# Mutating an antibody Fv against the Trp operon repressor

The binder covers a mostly helical surface of the bacterial Trp operon repressor. A short glycine-valine-proline loop sits between two helices, with aliphatic side chains, several glutamates and an arginine nearby.

Target sequence: MEDGWRKELIELFASAKTKVEIKELLSVLLTPKEYEELAKRWQIVKRLIEGVPQREIKKELGASIATVTRGSREIQYGNGTFQKFYKRLEVRQTR

Starting Fv: VH: QVQLQQSGPGLVKPSQTLSLTCTVAGGPVIKMGVLWSWIRQPAGKGLEWIGRINFKLRTWYNPSLKSRVTISVDTSKNQFSLRLSSVTAEDTAVYYCARDYKGDKGVHLRMDVWGKGTTVTVSS VL: AIRMTQSPSSLSASVGDRVTITCQASQDVNEFLNWYQQKPGKAPKLLIYVASTLHTGVPSRFSGSGFGTDFTFTISSLQPEDIATYYCQQLYYSDLTFGQGTKLEIK

Backbone model:
Amino acid sequence: MEDGWRKELIELFASAKTKVEIKELLSVLLTPKEYEELAKRWQIVKRLIEGVPQREIKKELGASIATVTRGSREIQYGNGTFQKFYKRLEVRQTR
Amino acid sequence: QVQLQQSGPGLVKPSQTLSLTCTVAGGPVIKMGVLWSWIRQPAGKGLEWIGRINFKLRTWYNPSLKSRVTISVDTSKNQFSLRLSSVTAEDTAVYYCARDYKGDKGVHLRMDVWGKGTTVTVSS
Amino acid sequence: AIRMTQSPSSLSASVGDRVTITCQASQDVNEFLNWYQQKPGKAPKLLIYVASTLHTGVPSRFSGSGFGTDFTFTISSLQPEDIATYYCQQLYYSDLTFGQGTKLEIK
């Protein structure tokens, strides 16, 4: 069950061709709260990668220490995925 | 393995600018997940953190020194440097450079590699 | 500005003794506290980060604990090579404050 459904979800996201299509998928698959938390999670991850002290991250984003701690664990368990996409997006911004 | 080699003058006159350089061996000075710190220690006293710089060149400085401190990176020489302006006798200390490292997958900074230190005396 | 206060400022102990040093933060620093060892004439050396995690290569006789404002550093059985000054450092606030140090000597 889970392998087939997770594989199909991956295929769904991979089929998106544009930023507009990604926005549409996120908007329909997530509640507004889930979408906000997901967006904030990336903002926390970026600052953790950049070495921003965690109290400063809390203040800048209005996040709880528990939310910042979750972002820290996601970097640790993400097998380098967040660092990879951080680099990819930084390269696009400098072009 | 990363090693830090410090250079700079040991004697500086009051009101001048102290300029110290730390050369990074065994790795690039710009690397995601690595930050660089300067720390000082007056003779017989404790450690005082001066500031640090990350791989995007964002800096953090000790509030007590912020108006006088600049930390910078020179990628062509694989170095990072400290400038401290308007020095007085109170700036006499051993100055250390250090690597602030998160680990490849971690987020917890720690100063795991240190230079050997440069003794700086501010005297007429 | 956050203050980090170590206790005691100095102590003497015999080889084999259990040694305990405390570090108290003036405000909550969560778990973001590191311990360093500095021998005379040498640069500091990292021992413990995130309150209790031993840095690679650090002997298991060293340990740390604590959360919030009160932290403890322990040497379970003092060895002659452990004679040094020990520093805590908070990393929660951006001023990255060090404690004043604890000088450890052999009796």
């Amino acid at each position: 069950m889970e392998d087939g459904w997770r594989k199909e979800l991956i295929e769904l996201f991979a089929s998106a061709k544009t930023k507009v299509e990604i926005k549409e998928l996120l908007s329909v698959l997530l509640t507004p709260k889930e979408y906000e938390e997901l967006a904030k999670r990336w903002q926390i991850v970026k600052r953790l990668i950049e070495g921003v002290p965690q109290r400063e991250i809390k203040k800048e984003l209005g996040a709880s220490i528990a939310t910042v701690t979750r972002g820290s664990r996601e970097i640790q368990y993400g097998n380098g995925t967040f660092q990879k996409f951080y680099k990819r997006l930084e390269v696009r911004q400098t072009r | 393995q990363v090693q830090l080699q410090q250079s700079g003058p040991g004697l500086v006159k009051p009101s001048q600018t102290l300029s110290l350089t730390c050369t990074v061996a065994g790795g690039p000075v710009i690397k995601m997940g690595v930050l660089w710190s300067w720390i000082r220690q007056p003779a017989g006293k404790g450690l005082e953190w001066i500031g640090r710089i990350n791989f995007k060149l964002r800096t953090w400085y000790n509030p007590s020194l912020k108006s006088r401190v600049t930390i910078s990176v020179d990628t062509s020489k694989n170095q990072f440097s400290l400038r401290l302006s308007s020095v007085t006798a109170e700036d006499t200390a051993v100055y250390y450079c250090a690597r602030d490292y998160k680990g490849d997958k971690g987020v917890h900074l720690r100063m795991d590699v240190w230079g050997k230190g440069t003794t700086v005396t501010v005297s007429s | 500005a956050i203050r980090m206060t170590q206790s005691p400022s100095s102590l003497s102990a015999s080889v084999g003794d259990r040694v305990t040093i405390t570090c108290q933060a003036s405000q909550d620093v969560n778990e973001f506290l590191n311990w360093y060892q500095q021998k005379p004439g040498k640069a500091p050396k990292l021992l413990i980060y995130v309150a209790s995690t031993l840095h690679t290569g650090v002997p298991s006789r060293f340990s740390g604990s604590g959360f919030g404002t009160d932290f403890t550093f322990t040497i379970s059985s003092l060895q002659p090579e452990d004679i040094a000054t020990y520093y805590c450092q908070q990393l929660y606030y951006s001023d990255l404050t060090f404690g004043q140090g604890t000088k450890l000597e052999i009796k």

The structures here are predictions, and every verdict on binding is computed from their interfaces rather than measured. Numbering is sequential along each chain. Binder residues are marked VH or VL, and unmarked residues belong to the target. The parent is always the best design so far.

At the outset, CDR-H2 meets Glu50, the Gly51-Val52-Pro53 loop and Glu56. VH Met32 lies against Ile49, Gln83, Tyr86 and Lys87, CDR-H3 reaches the helix carrying Ser72 and Ile75, and VL covers Gln54 and Arg55.

## VH Arg52Phe + Asn54Lys + Phe55Tyr + Val107Tyr

These four mutations make the modelled interaction much weaker. In the parent, VH Arg52 and VH Asn54 hydrogen-bond to the backbone of Gly51 and Glu50, respectively. VH Phe55 lies against Ile49, Glu50 and Tyr86, and VH Val107 against Leu48, Ser72 and Ile75. The variant cannot be placed reliably, so lost backbone bonds and crowding by VH Tyr107 are only possible explanations.

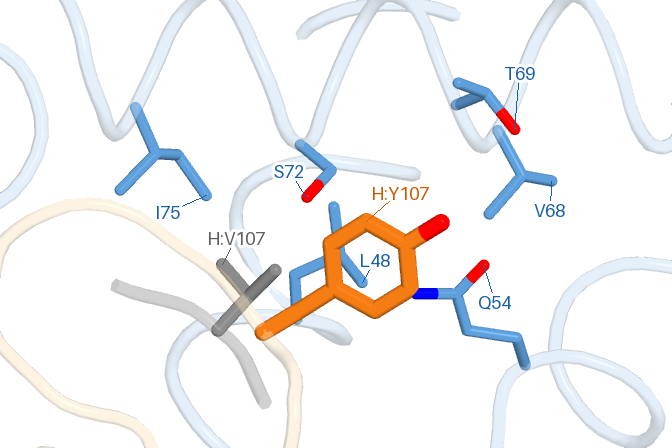
VH Val107Tyr, overlaid on the parent's pose, with the old side chain gray, the new one orange and target residues, including Leu48, Ser72 and Ile75, blue. Each close-up shows one of several predicted models, with close polar atoms joined by dashes; the text counts only contacts that most of the models share.

## VL Tyr93Ala + Leu96Phe

With this CDR-L3 pair the modelled interaction gets stronger, and the variant becomes the parent. VL Ala93 still touches Arg55, while VL Phe96 reaches Pro53, where the leucine had no steady contact. VL Gln27 gains a hydrogen bond to Arg55, although some VH packing on Leu48 and Gly51 is lost. Aromatic rings pack well against proline, which may help, but neither mutation is tested alone.

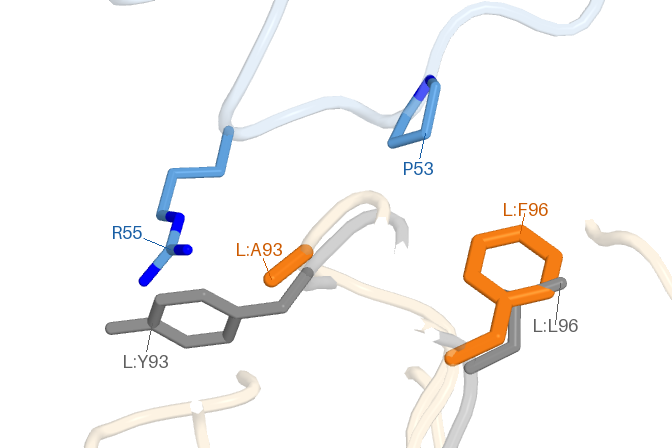
VL Tyr93Ala + Leu96Phe beside Pro53 and Arg55.

## VH Lys105Arg

Arginine at this CDR-H3 position leaves the modelled interaction about the same and is not kept. The parent's lysine only grazes the target. Arginine hydrogen-bonds to the Gly78 backbone, and VL Tyr92 gains a bond to the target's Lys58, but such bonds may do little more than replace those made to water.

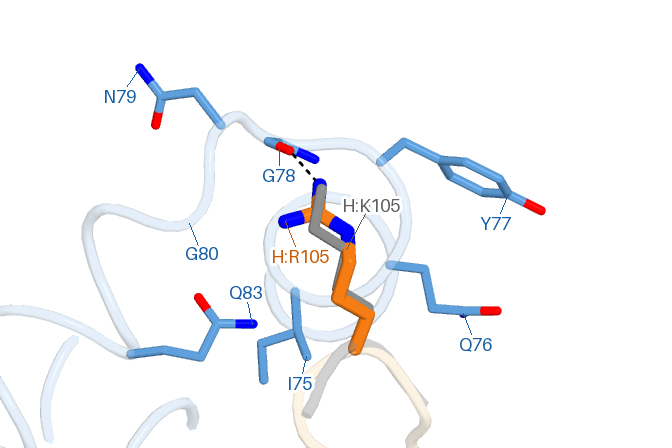
VH Lys105Arg near Gln76, Gly78, Asn79 and Gln83.

## VH Met32Ile + Lys56Asn + His108Tyr + VL Ala93Tyr

The modelled interaction gets weaker with this set, so the parent stands. VH Ile32 keeps Tyr86 and Lys87 but loses the methionine's contacts with Ile49 and Gln83, and neutral VH Asn56 gives up the salt bridges to Glu50 and Glu90. The bond from VL Gln27 to Arg55 also goes as VL Tyr93 returns. These losses plausibly outweigh the new packing, including that of VH Tyr108 on Ser72 and Gln76.

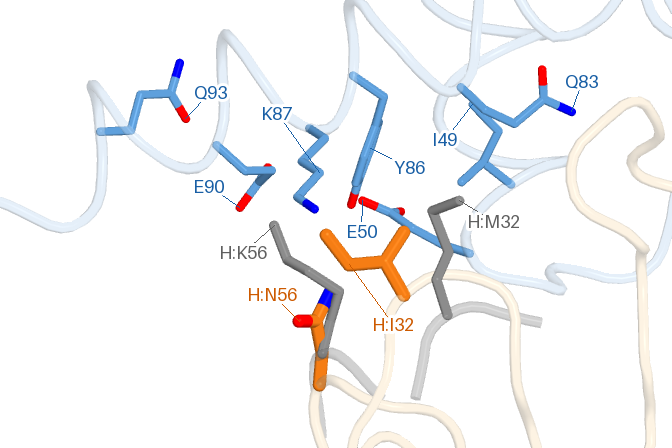
VH Met32Ile + Lys56Asn with Ile49, Glu50, Tyr86 and Glu90.

## VH Asp104Asn

Removing this CDR-H3 charge makes no appreciable difference to the modelled interaction, and aspartate stays. Either residue bonds to Gln83 through its own backbone, which probably explains the indifference.

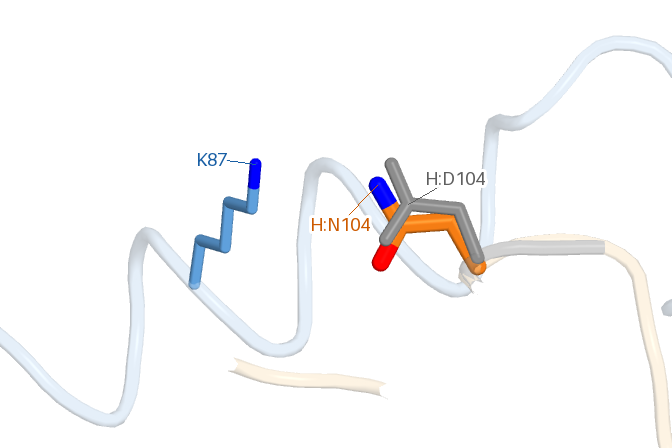
VH Asp104Asn near Lys87.

## VL Phe32His

The modelled interaction holds level with histidine in CDR-L1, and the parent is retained. The new ring still rests on Gln54 and adds a hydrogen bond to it, while VH Val107 loses contact with Gln76.

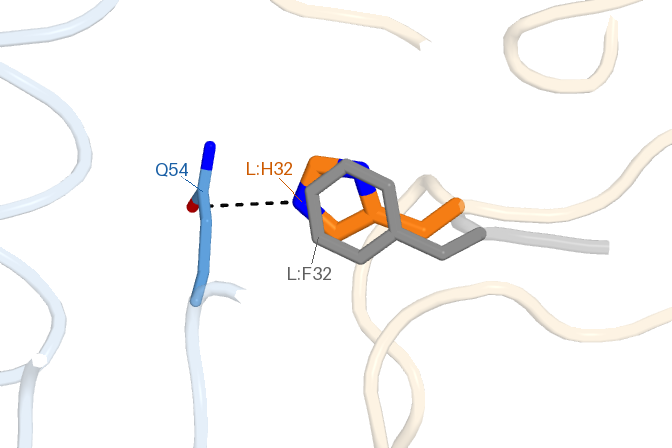
VL Phe32His beside Gln54.

## VH Lys102Gln

This CDR-H3 mutation gives a stronger modelled interaction and is carried forward. Lysine simply leans on Ile49, whereas glutamine hydrogen-bonds to the backbone of Leu48 and Ile49. A neutral amide likely suits this helix end, where carbonyls tend to be available and a charge would be costly to bury. VH Trp60 and VH Val107 also recover their packing on Gly51 and Leu48, respectively.

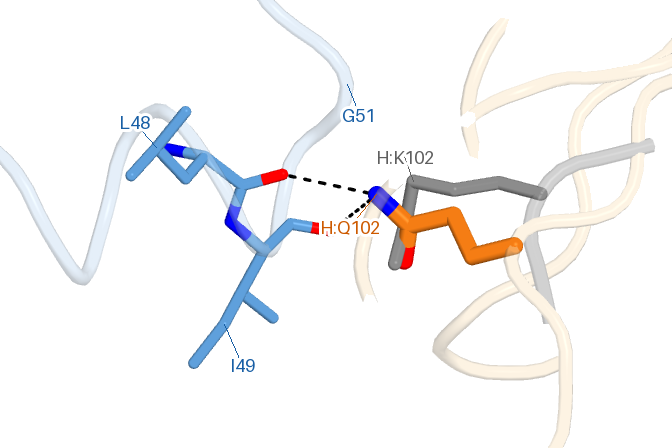
VH Lys102Gln with Leu48, Ile49 and Gly51.

## VH His108Phe + VL Leu91Trp

Together these aromatics leave the modelled interaction essentially unchanged, and neither is adopted. VH Phe108 trades the histidine's hydrogen bond to Ser72 for packing on Ser72 and Gln76. VL Trp91, despite its size, only brushes Pro53 and Gln54. Even a new salt bridge from VL Glu31 to Arg73 brings no net gain.

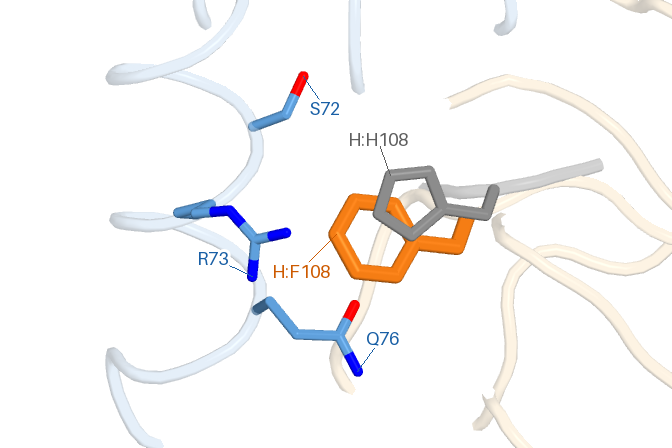
VH His108Phe facing Ser72, Arg73 and Gln76.

## VH Val34Pro + Leu35Ala + Arg58Lys + Lys105Pro

The modelled interaction gets stronger with these mutations, spread over all three VH CDRs, and this variant is the new parent. The mutated residues themselves gain nothing. VH Pro34, like the valine, has no steady contact, VH Ala35 lets go of Gly51, VH Lys58 keeps the salt bridge to Glu56 but not to Glu60, and VH Pro105 loses a backbone bond to Gln83.

The notable change is at unmutated VH Tyr101, which takes over the bonds to the Leu48 and Ile49 backbone from VH Gln102 and also packs against Ile49. The prolines and the smaller alanine may reshape the loops to let it in, though no single mutation can be credited.

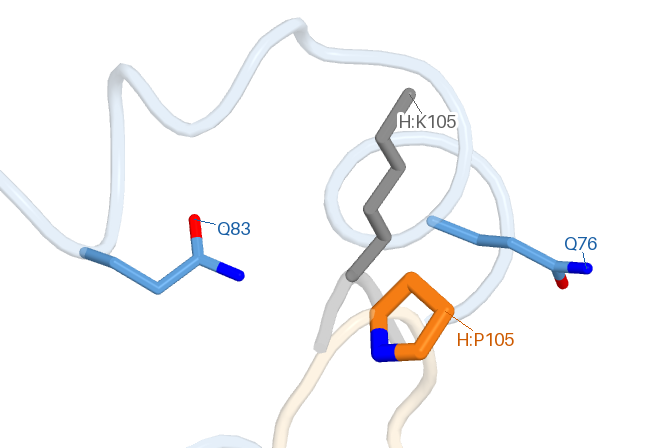
VH Lys105Pro near Gln76 and Gln83.

## VH Tyr101Thr + VL Leu91Trp

A weaker modelled interaction follows from this pair, which is dropped. VH Thr101 keeps neither the tyrosine's backbone bonds nor its packing on Ile49 and Gly51, presumably because it is too short. VL Trp91 again hardly meets the target, so the lost tyrosine is the likelier cause.

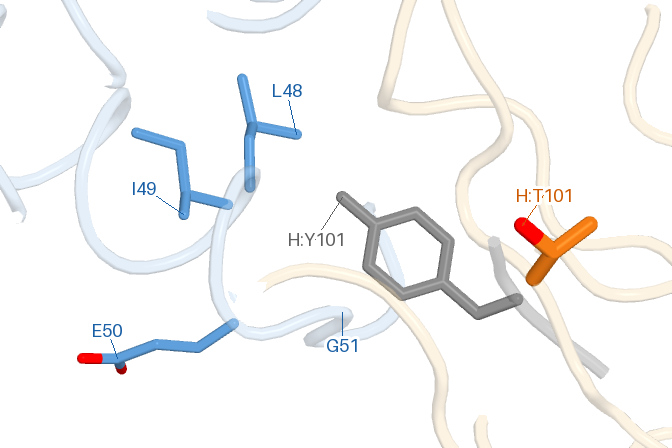
VH Tyr101Thr with Leu48, Ile49, Glu50 and Gly51.

## VL Phe32Ala

Trimming this ring to alanine leaves the modelled interaction much as it was, and phenylalanine stays. Most of the contact with Gln54 goes, but VL Asn30 may compensate by hydrogen-bonding to Gln54 and Thr69 and touching Ile65.

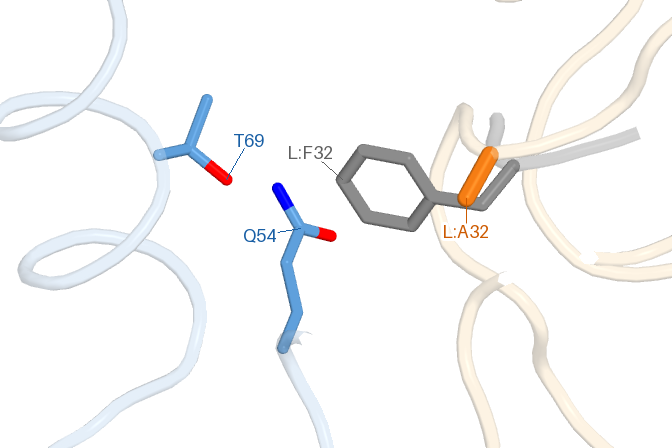
VL Phe32Ala near Gln54 and Thr69.

## VH Gly33Ser + Arg52Pro + Tyr101Glu + VL Tyr92Pro

Here the modelled interaction gets far weaker, and the variant is discarded. None of the mutated VH residues holds a steady contact, so the backbone bonds to Leu48, Ile49 and Gly51 disappear. VL Pro92 makes a main-chain bond with Gln54 in place of Arg55 and lacks the tyrosine's packing on Gln54, Arg55 and Ile65. The pose shifts, and VH Lys58 and VH Trp60 release Glu56. The damage is probably shared among several mutations.

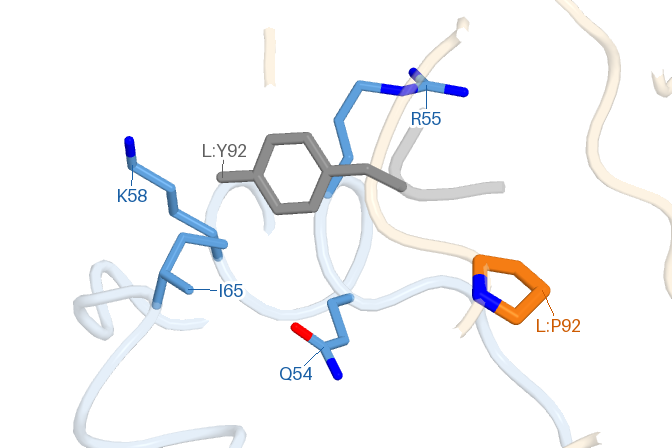
VL Tyr92Pro with the target's Gln54, Arg55, Lys58 and Ile65.

## VH Leu109Tyr

Tyrosine at this CDR-H3 position weakens the modelled interaction, so leucine remains. The ring preserves the packing on Gly51 and Pro53 and even adds a hydrogen bond to the Val52 backbone. However, VH Tyr101 loses its hold on Ile49, and VH Val107 leaves Ile75. The extra bulk appears to displace more valuable neighbors.

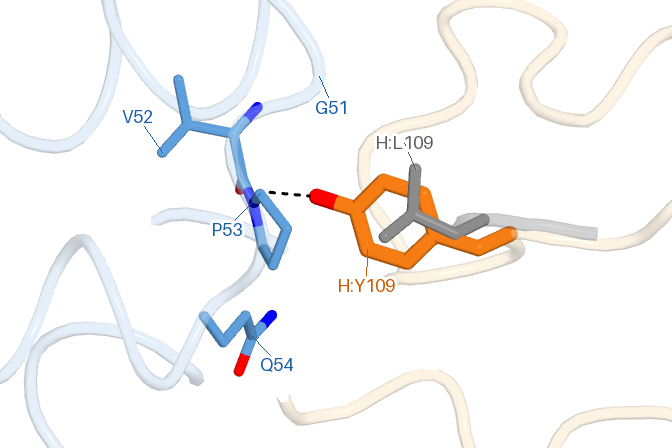
VH Leu109Tyr beside Gly51, Val52, Pro53 and Gln54.

## VH His108Phe + VL Phe32Ala

Combined, these mutations leave the modelled interaction about level, and the parent is unchanged. VH Phe108 lies against Ser72, Arg73 and Gln76, a surface the histidine only skims. VL Ala32 largely gives up Gln54, while VL Asn30 again reaches Ile65 and Thr69. Both positions seem tolerant.

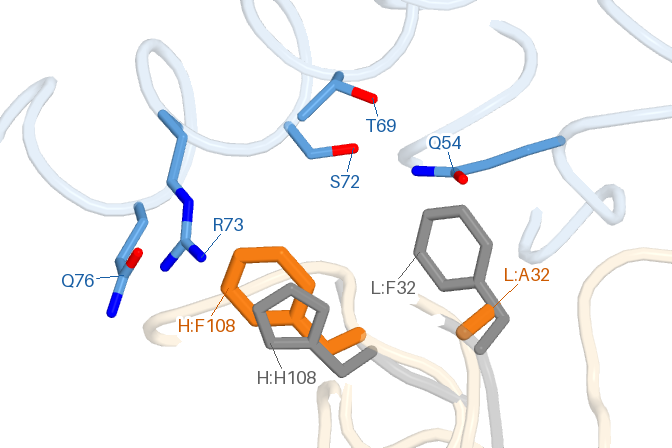
VH His108Phe + VL Phe32Ala with Gln54, Thr69, Ser72, Arg73 and Gln76.

## VH Asp100Glu + VL Leu91Trp

This pair makes the modelled interaction weaker and is set aside. Neither acid at VH 100 contacts the target steadily, and VL Trp91 remains marginal, yet VH Tyr101 loses its backbone bonds and its packing on Ile49. That suggests an indirect disturbance of CDR-H3. Either mutation could be responsible, since VL Trp91 was tolerated only before VH Tyr101 took up these contacts.

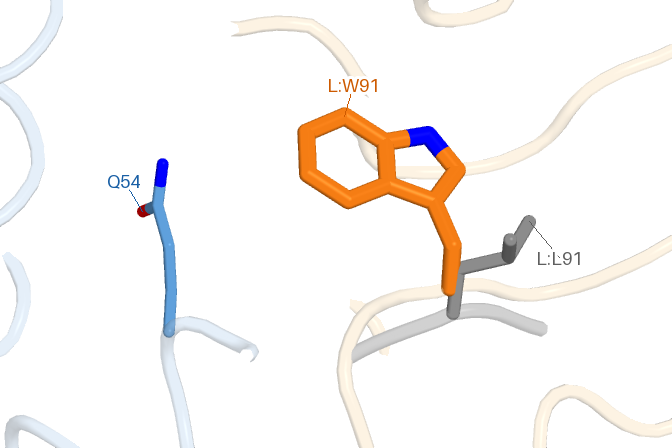
VL Leu91Trp near Gln54.

## VH Lys56Arg

The modelled interaction is about equal with arginine at this CDR-H2 position, and lysine is kept. Both pack against Glu50 and form a salt bridge with Glu90, so either long, positive side chain seems to serve.

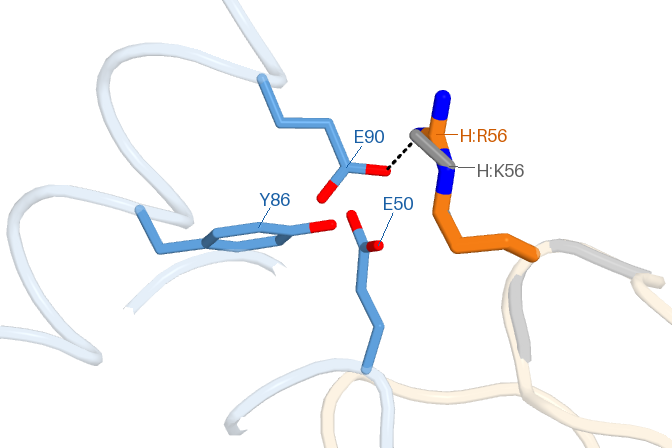
VH Lys56Arg with Glu50, Tyr86 and Glu90.

## The final design

The best design carries VH Val34Pro + Leu35Ala + Arg58Lys + Lys102Gln + Lys105Pro and VL Tyr93Ala + Leu96Phe. Its modelled interaction is much stronger than that of the starting Fv, and its interface is predicted with confidence.

Final Fv: VH: QVQLQQSGPGLVKPSQTLSLTCTVAGGPVIKMGPAWSWIRQPAGKGLEWIGRINFKLKTWYNPSLKSRVTISVDTSKNQFSLRLSSVTAEDTAVYYCARDYQGDPGVHLRMDVWGKGTTVTVSS VL: AIRMTQSPSSLSASVGDRVTITCQASQDVNEFLNWYQQKPGKAPKLLIYVASTLHTGVPSRFSGSGFGTDFTFTISSLQPEDIATYYCQQLYASDFTFGQGTKLEIK

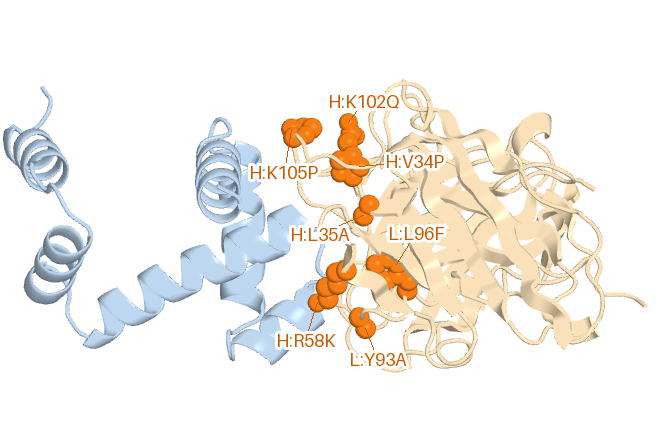
The final complex, with the target pale blue, the binder pale orange and side chains that differ from the start as orange spheres.

## What this target wants from a binder

The predictions favor hydrogen-bond donors aimed at the backbone from Leu48 to Gly51, supplied here by VH Tyr101, VH Arg52 and VH Asn54. Around them they favor nonpolar packing: VH Met32 and VH Phe55 on Ile49 and Tyr86, compact VH Val107 on Leu48 and Ile75, and VH Trp60, VH Leu109 and VL Phe96 on Pro53. Positive side chains at VH 56 and VH 58 pair with Glu90 and Glu56, while aromatic VL Tyr92 and polar VL Gln27 hold Arg55.

The substitutions tried at VL 32 and VH 104 bring no predicted gain, nor do the variants with phenylalanine at VH 108. The predictions argue against stripping the CDR-H2 backbone bonds and salt bridges, replacing VH Tyr101 with a shorter residue, or adding nearby bulk that unsettles it, even when that bulk makes a new contact of its own.